The binder, a nanobody, covered a patch of a STAS/SEC14 domain-containing protein from Microscilla where a helix runs out into a loop beside a set of strands. The surface mixed hydrophobic side chains with polar ones and exposed backbone.

Target sequence: MAKITLSNNQYFESSFDQELKLYELIWHKASEAIEDDEYKALMNADRDKVLQECDKLNYIVINIKERMDTMSPELQEWSTAAISSQIFSKYNVLKIAVIASKDFYTQVSVEQAIEEDNINEGVVRYFEDEQQATEWILGL

Starting nanobody, numbered sequentially along the chain rather than by an antibody scheme: EVQLVESGGGLVQAGGSLRLSCAASGSIGSVFMMGWYRQAPGKQRVVVASINIGGDATYSNSVKGRFTISRDNAKNTVYLQMNSLKPEDTAVYYCWLLDSRFRDYWGQGTQVTVSS

Folding the sequences together gives this model.
């Protein structure tokens, strides 16, 4: 089986597709109530599984369509240092797709930037639709 | 404001070499990835090479063995050593980076022209 599960809990699930070298993280609505300490514990565990199980990481898909809240600046700083920096120290990622609701984009005022980035063929792209993200990732 | 400034482009005969450099200036966080893209006339912009924060590089098949990417993390600078240049390498070369807030930035481009 090409796809393996890395995390599966009430707040998020993550998987790695071994053929595509694609990591997918899907946040569930329940994650809006997650406490910082539990968030850190679960993300540390997920990071460790990625580092152990993923020989190469070409694509990242982050699905926050069901999640409306934003992290505090302190938690985001922690996540950058503890999670993201370690991933980007090991892997050479080619495309990153973020999937969020229209309401989320309006709340964070990124709608205009999303259209400009897509036109400019950026490495990070934002979508409202999982199929459009998959088509971009796979070059379809 | 973050600015990427490319240098090192120009005209060179086939078989020659060029070294591109690109320095990031301004207030940026950690730089997760840096790279070079190129766009030939009438073509889409495509990746040439990328390098992560740990120094691991990936190359397009068309440049493997001829081009070498490197980075100086202290200076937020990326380099592309281009050897054994061919006319098909003629393009505008763009510097690119991805920062820790997942924002990507592009340089304005530098022309590389390889004459036969």

All structures and effects on binding described here came from a prediction model, and none was measured at the bench. At the start, CDR1 lay against the target's helix around Phe88, CDR2 met the loop at Asn92, and CDR3 reached across to Ile96 and Val123. Each round was built on the best design so far, the baseline.

## Round 1: Thr58 to Asp

With Thr58 swapped to Asp in CDR2, the nanobody was predicted to bind more tightly. The threonine had hydrogen-bonded to target Asn92, whereas the aspartate packed against it, and a backbone hydrogen bond to Asn92 passed from binder Ser50 to Asn52. The benefit may have come from CDR2 settling differently around that residue. Asp58 was carried forward.

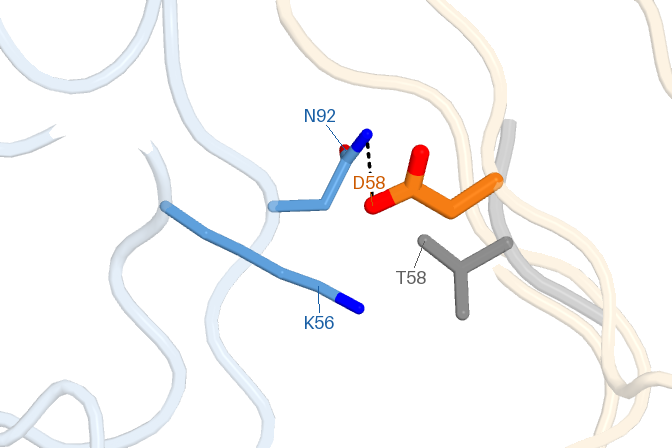
Thr58 to Asp, with the old side chain in gray, the new one in orange, and target Lys56 and Asn92 in blue. Throughout, dashed lines are the polar contacts of just the one model drawn; some don't hold up in repeat predictions, and the text doesn't count them.

## Round 2: Asp104 to Glu

The computed outcome for Asp104 to Glu, in CDR3, was a gain over the baseline. Both acids hydrogen-bonded to the backbone of target Val123 and Val124, but glutamate spread its packing from Val124 to Gly122 and Val123 too. Binder Trp106 picked up target Asn120, while Leu98 left target Phe88. The extra methylene probably let the side chain lie along this stretch while still reaching its backbone. Glu104 joined the baseline.

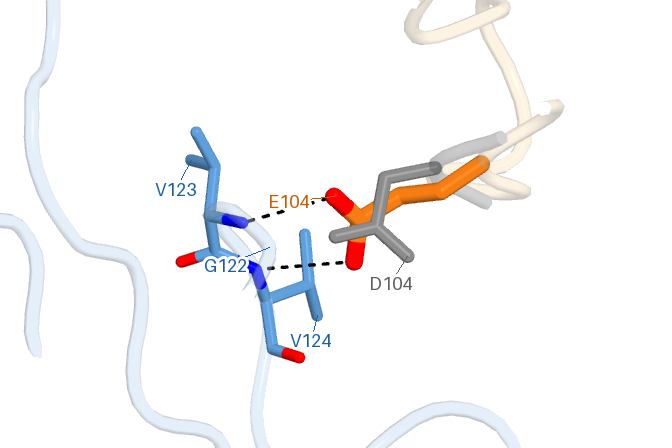
Asp104 to Glu beside target Gly122, Val123 and Val124.

## Round 3: Gly54 to Tyr and Glu104 to Lys

With Gly54 to Tyr in CDR2 and Glu104 to Lys in CDR3, the complex was expected to form far less readily. The variant could not be placed reliably, so there were no new contacts to read. Tyrosine may have crowded the helix where glycine had only grazed target Phe88 and Ser89, and lysine cannot accept hydrogen bonds from backbone as glutamate can. Either could have been responsible, and neither was kept.

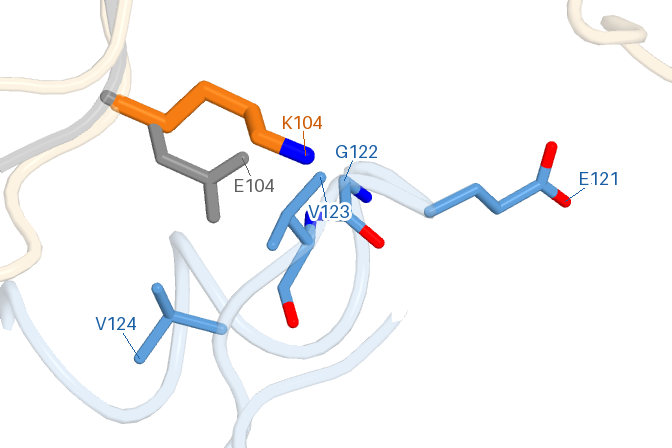
Glu104 to Lys, laid onto the earlier design's pose, near target Glu121, Gly122, Val123 and Val124.

## Round 4: Ser30 to Thr and Asp56 to Asn

The form carrying Ser30 to Thr in CDR1 and Asp56 to Asn in CDR2 performed better than the baseline in the prediction. Ser30 had made no consistent contact, and threonine only brushed target Thr80 and Ser85. Asn56 kept the backbone hydrogen bond to target Asn92 and added a bond to the backbone of Ser89, plausibly because an amide can donate to a carbonyl and a carboxylate cannot.

Binder Asn52 also gained hydrogen bonds to target Asn92 and the Phe88 backbone, and its packing moved from Tyr91 and Asn92 to Ser89. Binder Met33 lost touch with Asn92. The credit could not be divided between the swaps, and both went into the baseline.

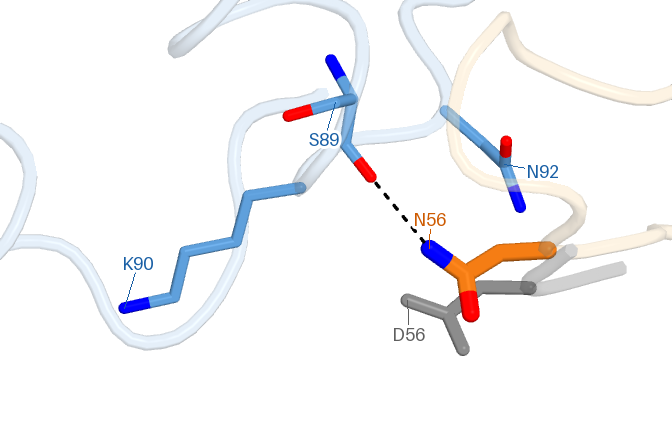
Asp56 to Asn with target Ser89, Lys90 and Asn92.

## Round 5: Phe32 to Asp and Arg103 to Lys

Once Phe32 to Asp in CDR1 and Arg103 to Lys in CDR3 were made, the modelled binding was looser. The ring had lain across target Thr80, Ser84, Ser85 and Phe88, whereas aspartate packed only on Phe88 and hydrogen-bonded to Ser84. Neither residue at binder position 103 engaged the target consistently. A charge beside the target's phenylalanine seemed the likelier cost, though the pairing left that unproven. Both swaps were dropped.

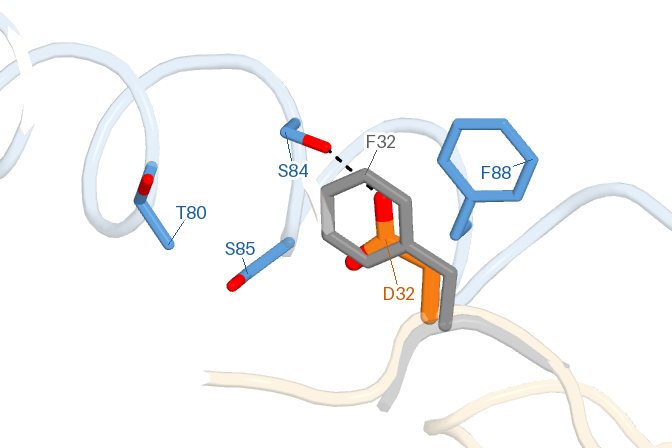
Phe32 to Asp against target Thr80, Ser84, Ser85 and Phe88.

## Round 6: Phe32 to Val

Phe32 to Val was a wash for predicted binding. Of the ring's contacts along the target helix, valine retained only Phe88. Binder Ser100 gained a hydrogen bond to target Thr80, while Glu104 lost its bond to the Val124 backbone. A smaller hydrophobe apparently sufficed, suggesting that removal of the ring alone did not explain the previous round. The baseline kept Phe32.

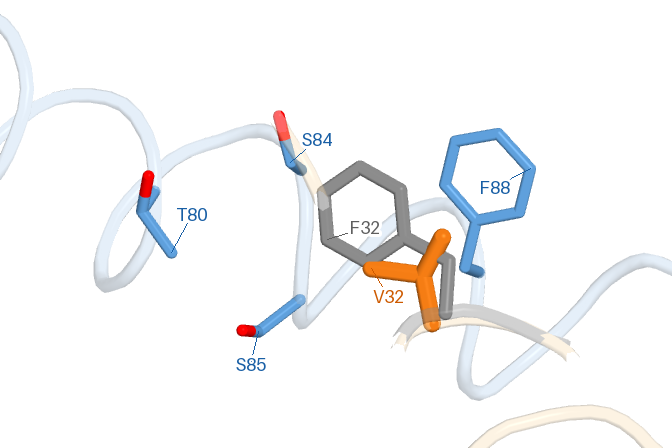
Phe32 to Val against target Thr80, Ser84, Ser85 and Phe88.

## Round 7: Asn52 to Thr

After Asn52 to Thr in CDR2, the complex was predicted to form less readily. Asparagine had hydrogen-bonded to the backbone of target Phe88, Ser89 and Tyr91, and to Asn92. Threonine kept only the Ser89 bond and packed against Asn92. A helix end exposes backbone carbonyls, and a short hydroxyl side chain probably could not span them as the amide had. Asn52 stayed.

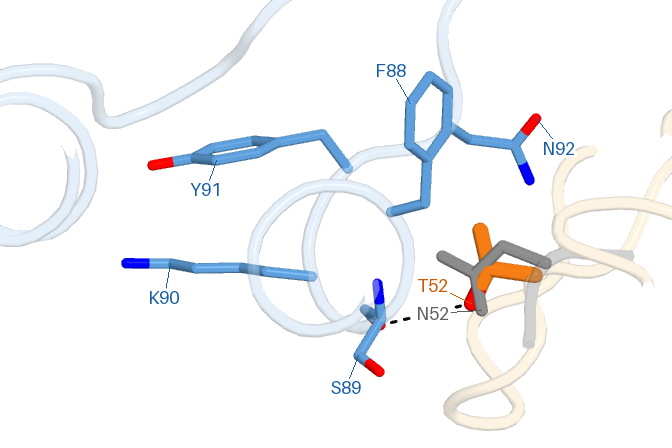
Asn52 to Thr among target Phe88, Ser89, Tyr91 and Asn92.

## Round 8: Phe102 to Val

The Phe102 to Val form, altered in CDR3, was computed to bind on a par with the baseline. Valine gave up the ring's packing on target Ile62, Phe88 and Ile96, but preserved the Val124 contact and the backbone hydrogen bond to Tyr126. The contacts did not explain why so much hydrophobic packing could go at no evident cost. Phe102 was retained.

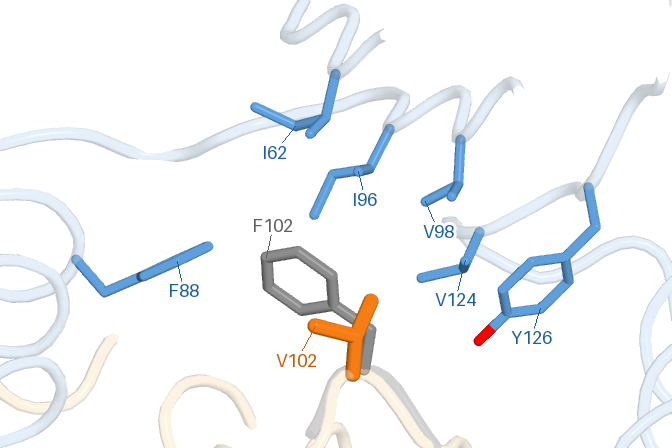
Phe102 to Val with target Ile62, Phe88, Ile96, Val124 and Tyr126.

## Round 9: Gly54 to Ile

With Gly54 swapped to Ile, the nanobody was predicted to bind far more loosely. Isoleucine packed on target Ser89, which glycine had only skimmed, but binder Asn52 lost its packing and hydrogen bond with Phe88, and Phe32 came off target Thr80. Bulk here probably kept CDR2 from seating against the helix, which would also fit the tyrosine variant in round 3. Glycine remained.

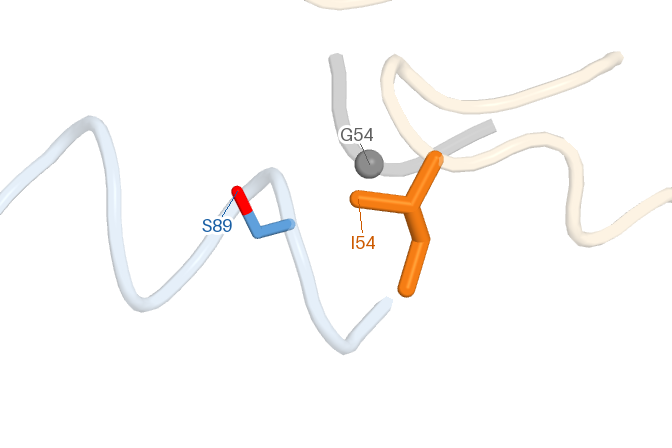
Gly54 to Ile next to target Ser89.

## Round 10: Thr30 to Val

Thr30 to Val brought neither gain nor loss in modelled binding. Replacing the hydroxyl with a methyl turned a glancing approach to target Thr80 and Ser85 into packing on Thr80. This edge of the interface seemed indifferent to the change in polarity, and Thr30 stayed.

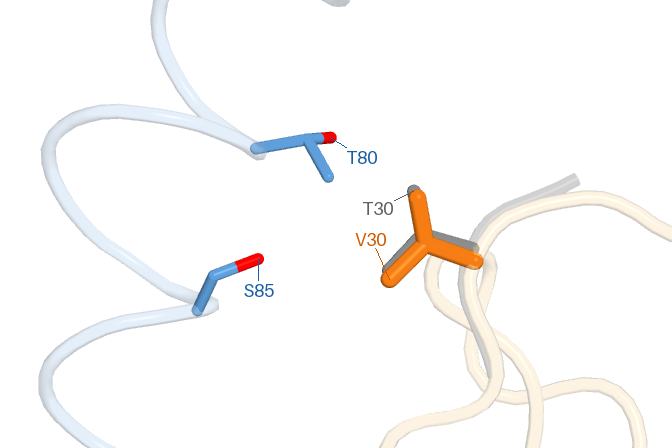
Thr30 to Val near target Thr80 and Ser85.

## Round 11: Arg101 to Tyr

With Arg101 to Tyr in CDR3, the complex was expected to form about as readily as before. Arginine had scarcely reached target Tyr126, and tyrosine leaned on Gln76 instead. That contact was presumably too peripheral to matter, and the swap was not taken up.

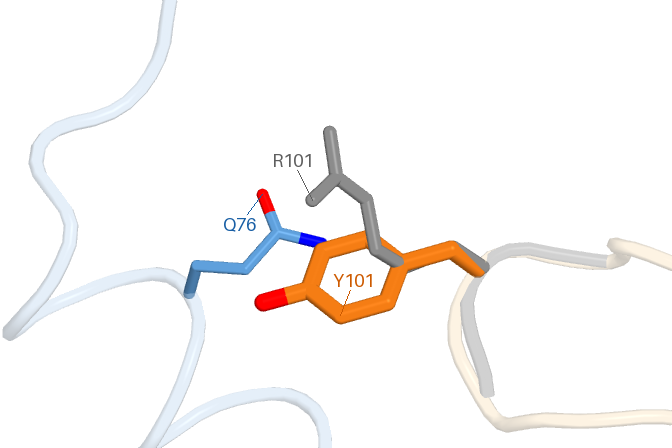
Arg101 to Tyr beside target Gln76.

## Round 12: Asn56 to Ser

The Asn56 to Ser form roughly matched the baseline in predicted binding. Serine hydrogen-bonded to target Asn92 but lacked asparagine's bond to the Ser89 backbone. That bond therefore looked dispensable, a reason for caution in crediting it with the gain in round 4. Asn56 was kept.

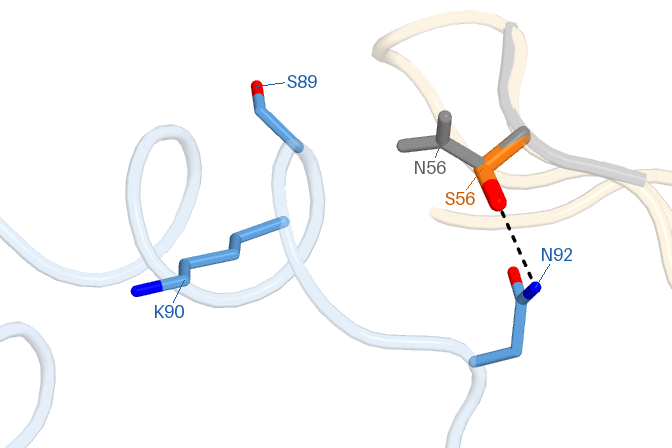
Asn56 to Ser with target Ser89, Lys90 and Asn92.

## Round 13: Asn52 to Met

Once Asn52 was swapped to Met, the computed binding weakened. Methionine packed against target Phe88, Tyr91, Asn92 and Val93 but made none of asparagine's hydrogen bonds, and binder Asp58 lost its hold on Asn92. As with threonine, new packing apparently could not replace the polar fit at the helix end. The baseline was unchanged.

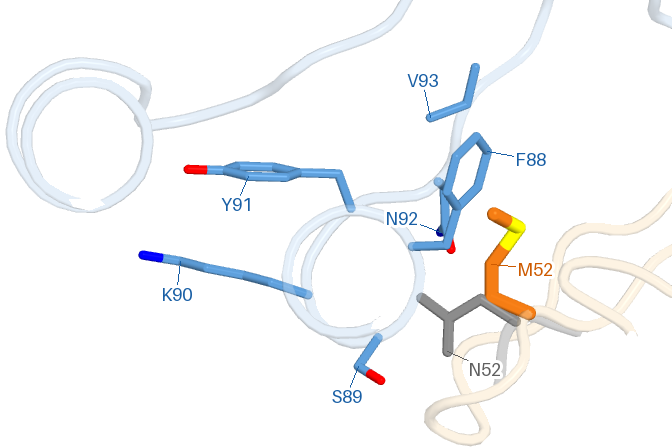
Asn52 to Met among target Phe88, Tyr91, Asn92 and Val93.

## Round 14: Asn52 to Val and Arg101 to Gly

The predicted result of Asn52 to Val with Arg101 to Gly was a large loss. Valine merely rested on target Asn92, with asparagine's hydrogen bonds gone. Binder Ile53 also lost target Phe88, and Asn56 traded its bond to the Ser89 backbone for one to that of Lys90. Glycine removed only a faint contact with target Tyr126, though it may have made CDR3 more flexible. The contacts pointed toward position 52 without isolating it, and both swaps were discarded.

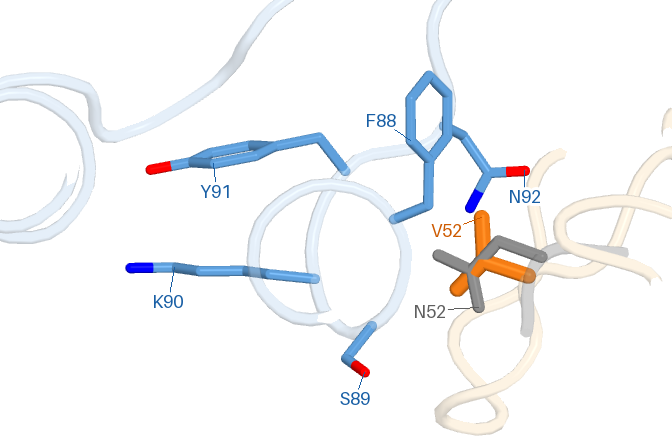
Asn52 to Val among target Phe88, Ser89, Tyr91 and Asn92.

## Round 15: Asn52 to Asp and Ile53 to Val

With Asn52 to Asp and Ile53 to Val together in CDR2, the complex was predicted to form far less readily. No trustworthy placement emerged, so only the old contacts offered clues. Aspartate has asparagine's shape but would face the target's backbone carbonyls with a negative charge and no donor. Valine might also have thinned the packing that isoleucine made on target Phe88 and Ser89. The effects could not be separated, and neither swap was kept.

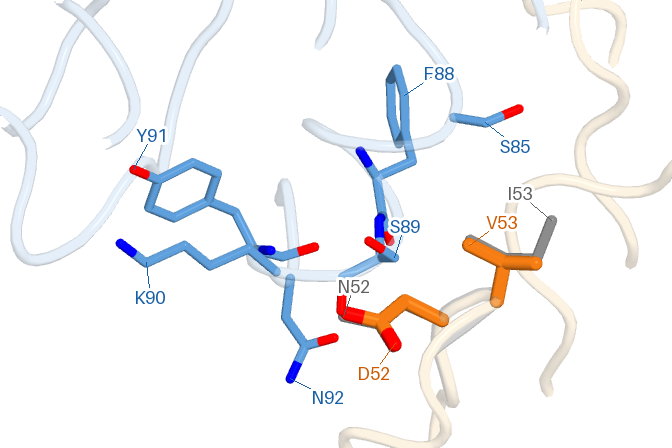
Asn52 to Asp and Ile53 to Val, laid onto the earlier design's pose, near target Ser85, Phe88, Ser89, Tyr91 and Asn92.

## What this target wants

The best design was the one from round 4, combining Ser30 to Thr, Asp56 to Asn, Thr58 to Asp and Asp104 to Glu. It had a confidently modelled interface and was predicted to bind far better than the start.

Final sequence: EVQLVESGGGLVQAGGSLRLSCAASGSIGTVFMMGWYRQAPGKQRVVVASINIGGNADYSNSVKGRFTISRDNAKNTVYLQMNSLKPEDTAVYYCWLLDSRFREYWGQGTQVTVSS

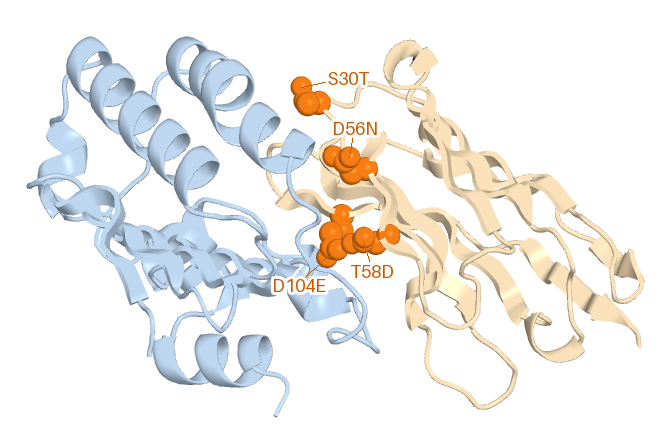
The whole final complex, with the target in pale blue, the binder in pale orange, and the side chains that differ from the start as orange spheres.

The predictions favored, above all, a close polar fit between CDR2 and the target from Phe88 to Asn92. On the binder, that meant an amide at 52 to bond with the target's backbone, glycine at 54, and aspartate over threonine at 58, with either asparagine or serine serving at 56. In CDR3 they preferred glutamate to aspartate at 104, lying along target Gly122 to Val124.

Binder positions 32 and 102 supplied hydrophobic contact, and valine did about as well as phenylalanine at each when tried singly. Positions 30 and 101 tolerated their single swaps. The changes to avoid were bulk at 54 and replacement of Asn52, even where they added packing. An acid at 32 and a lysine at 104 were also suspect, though each was seen only alongside another swap.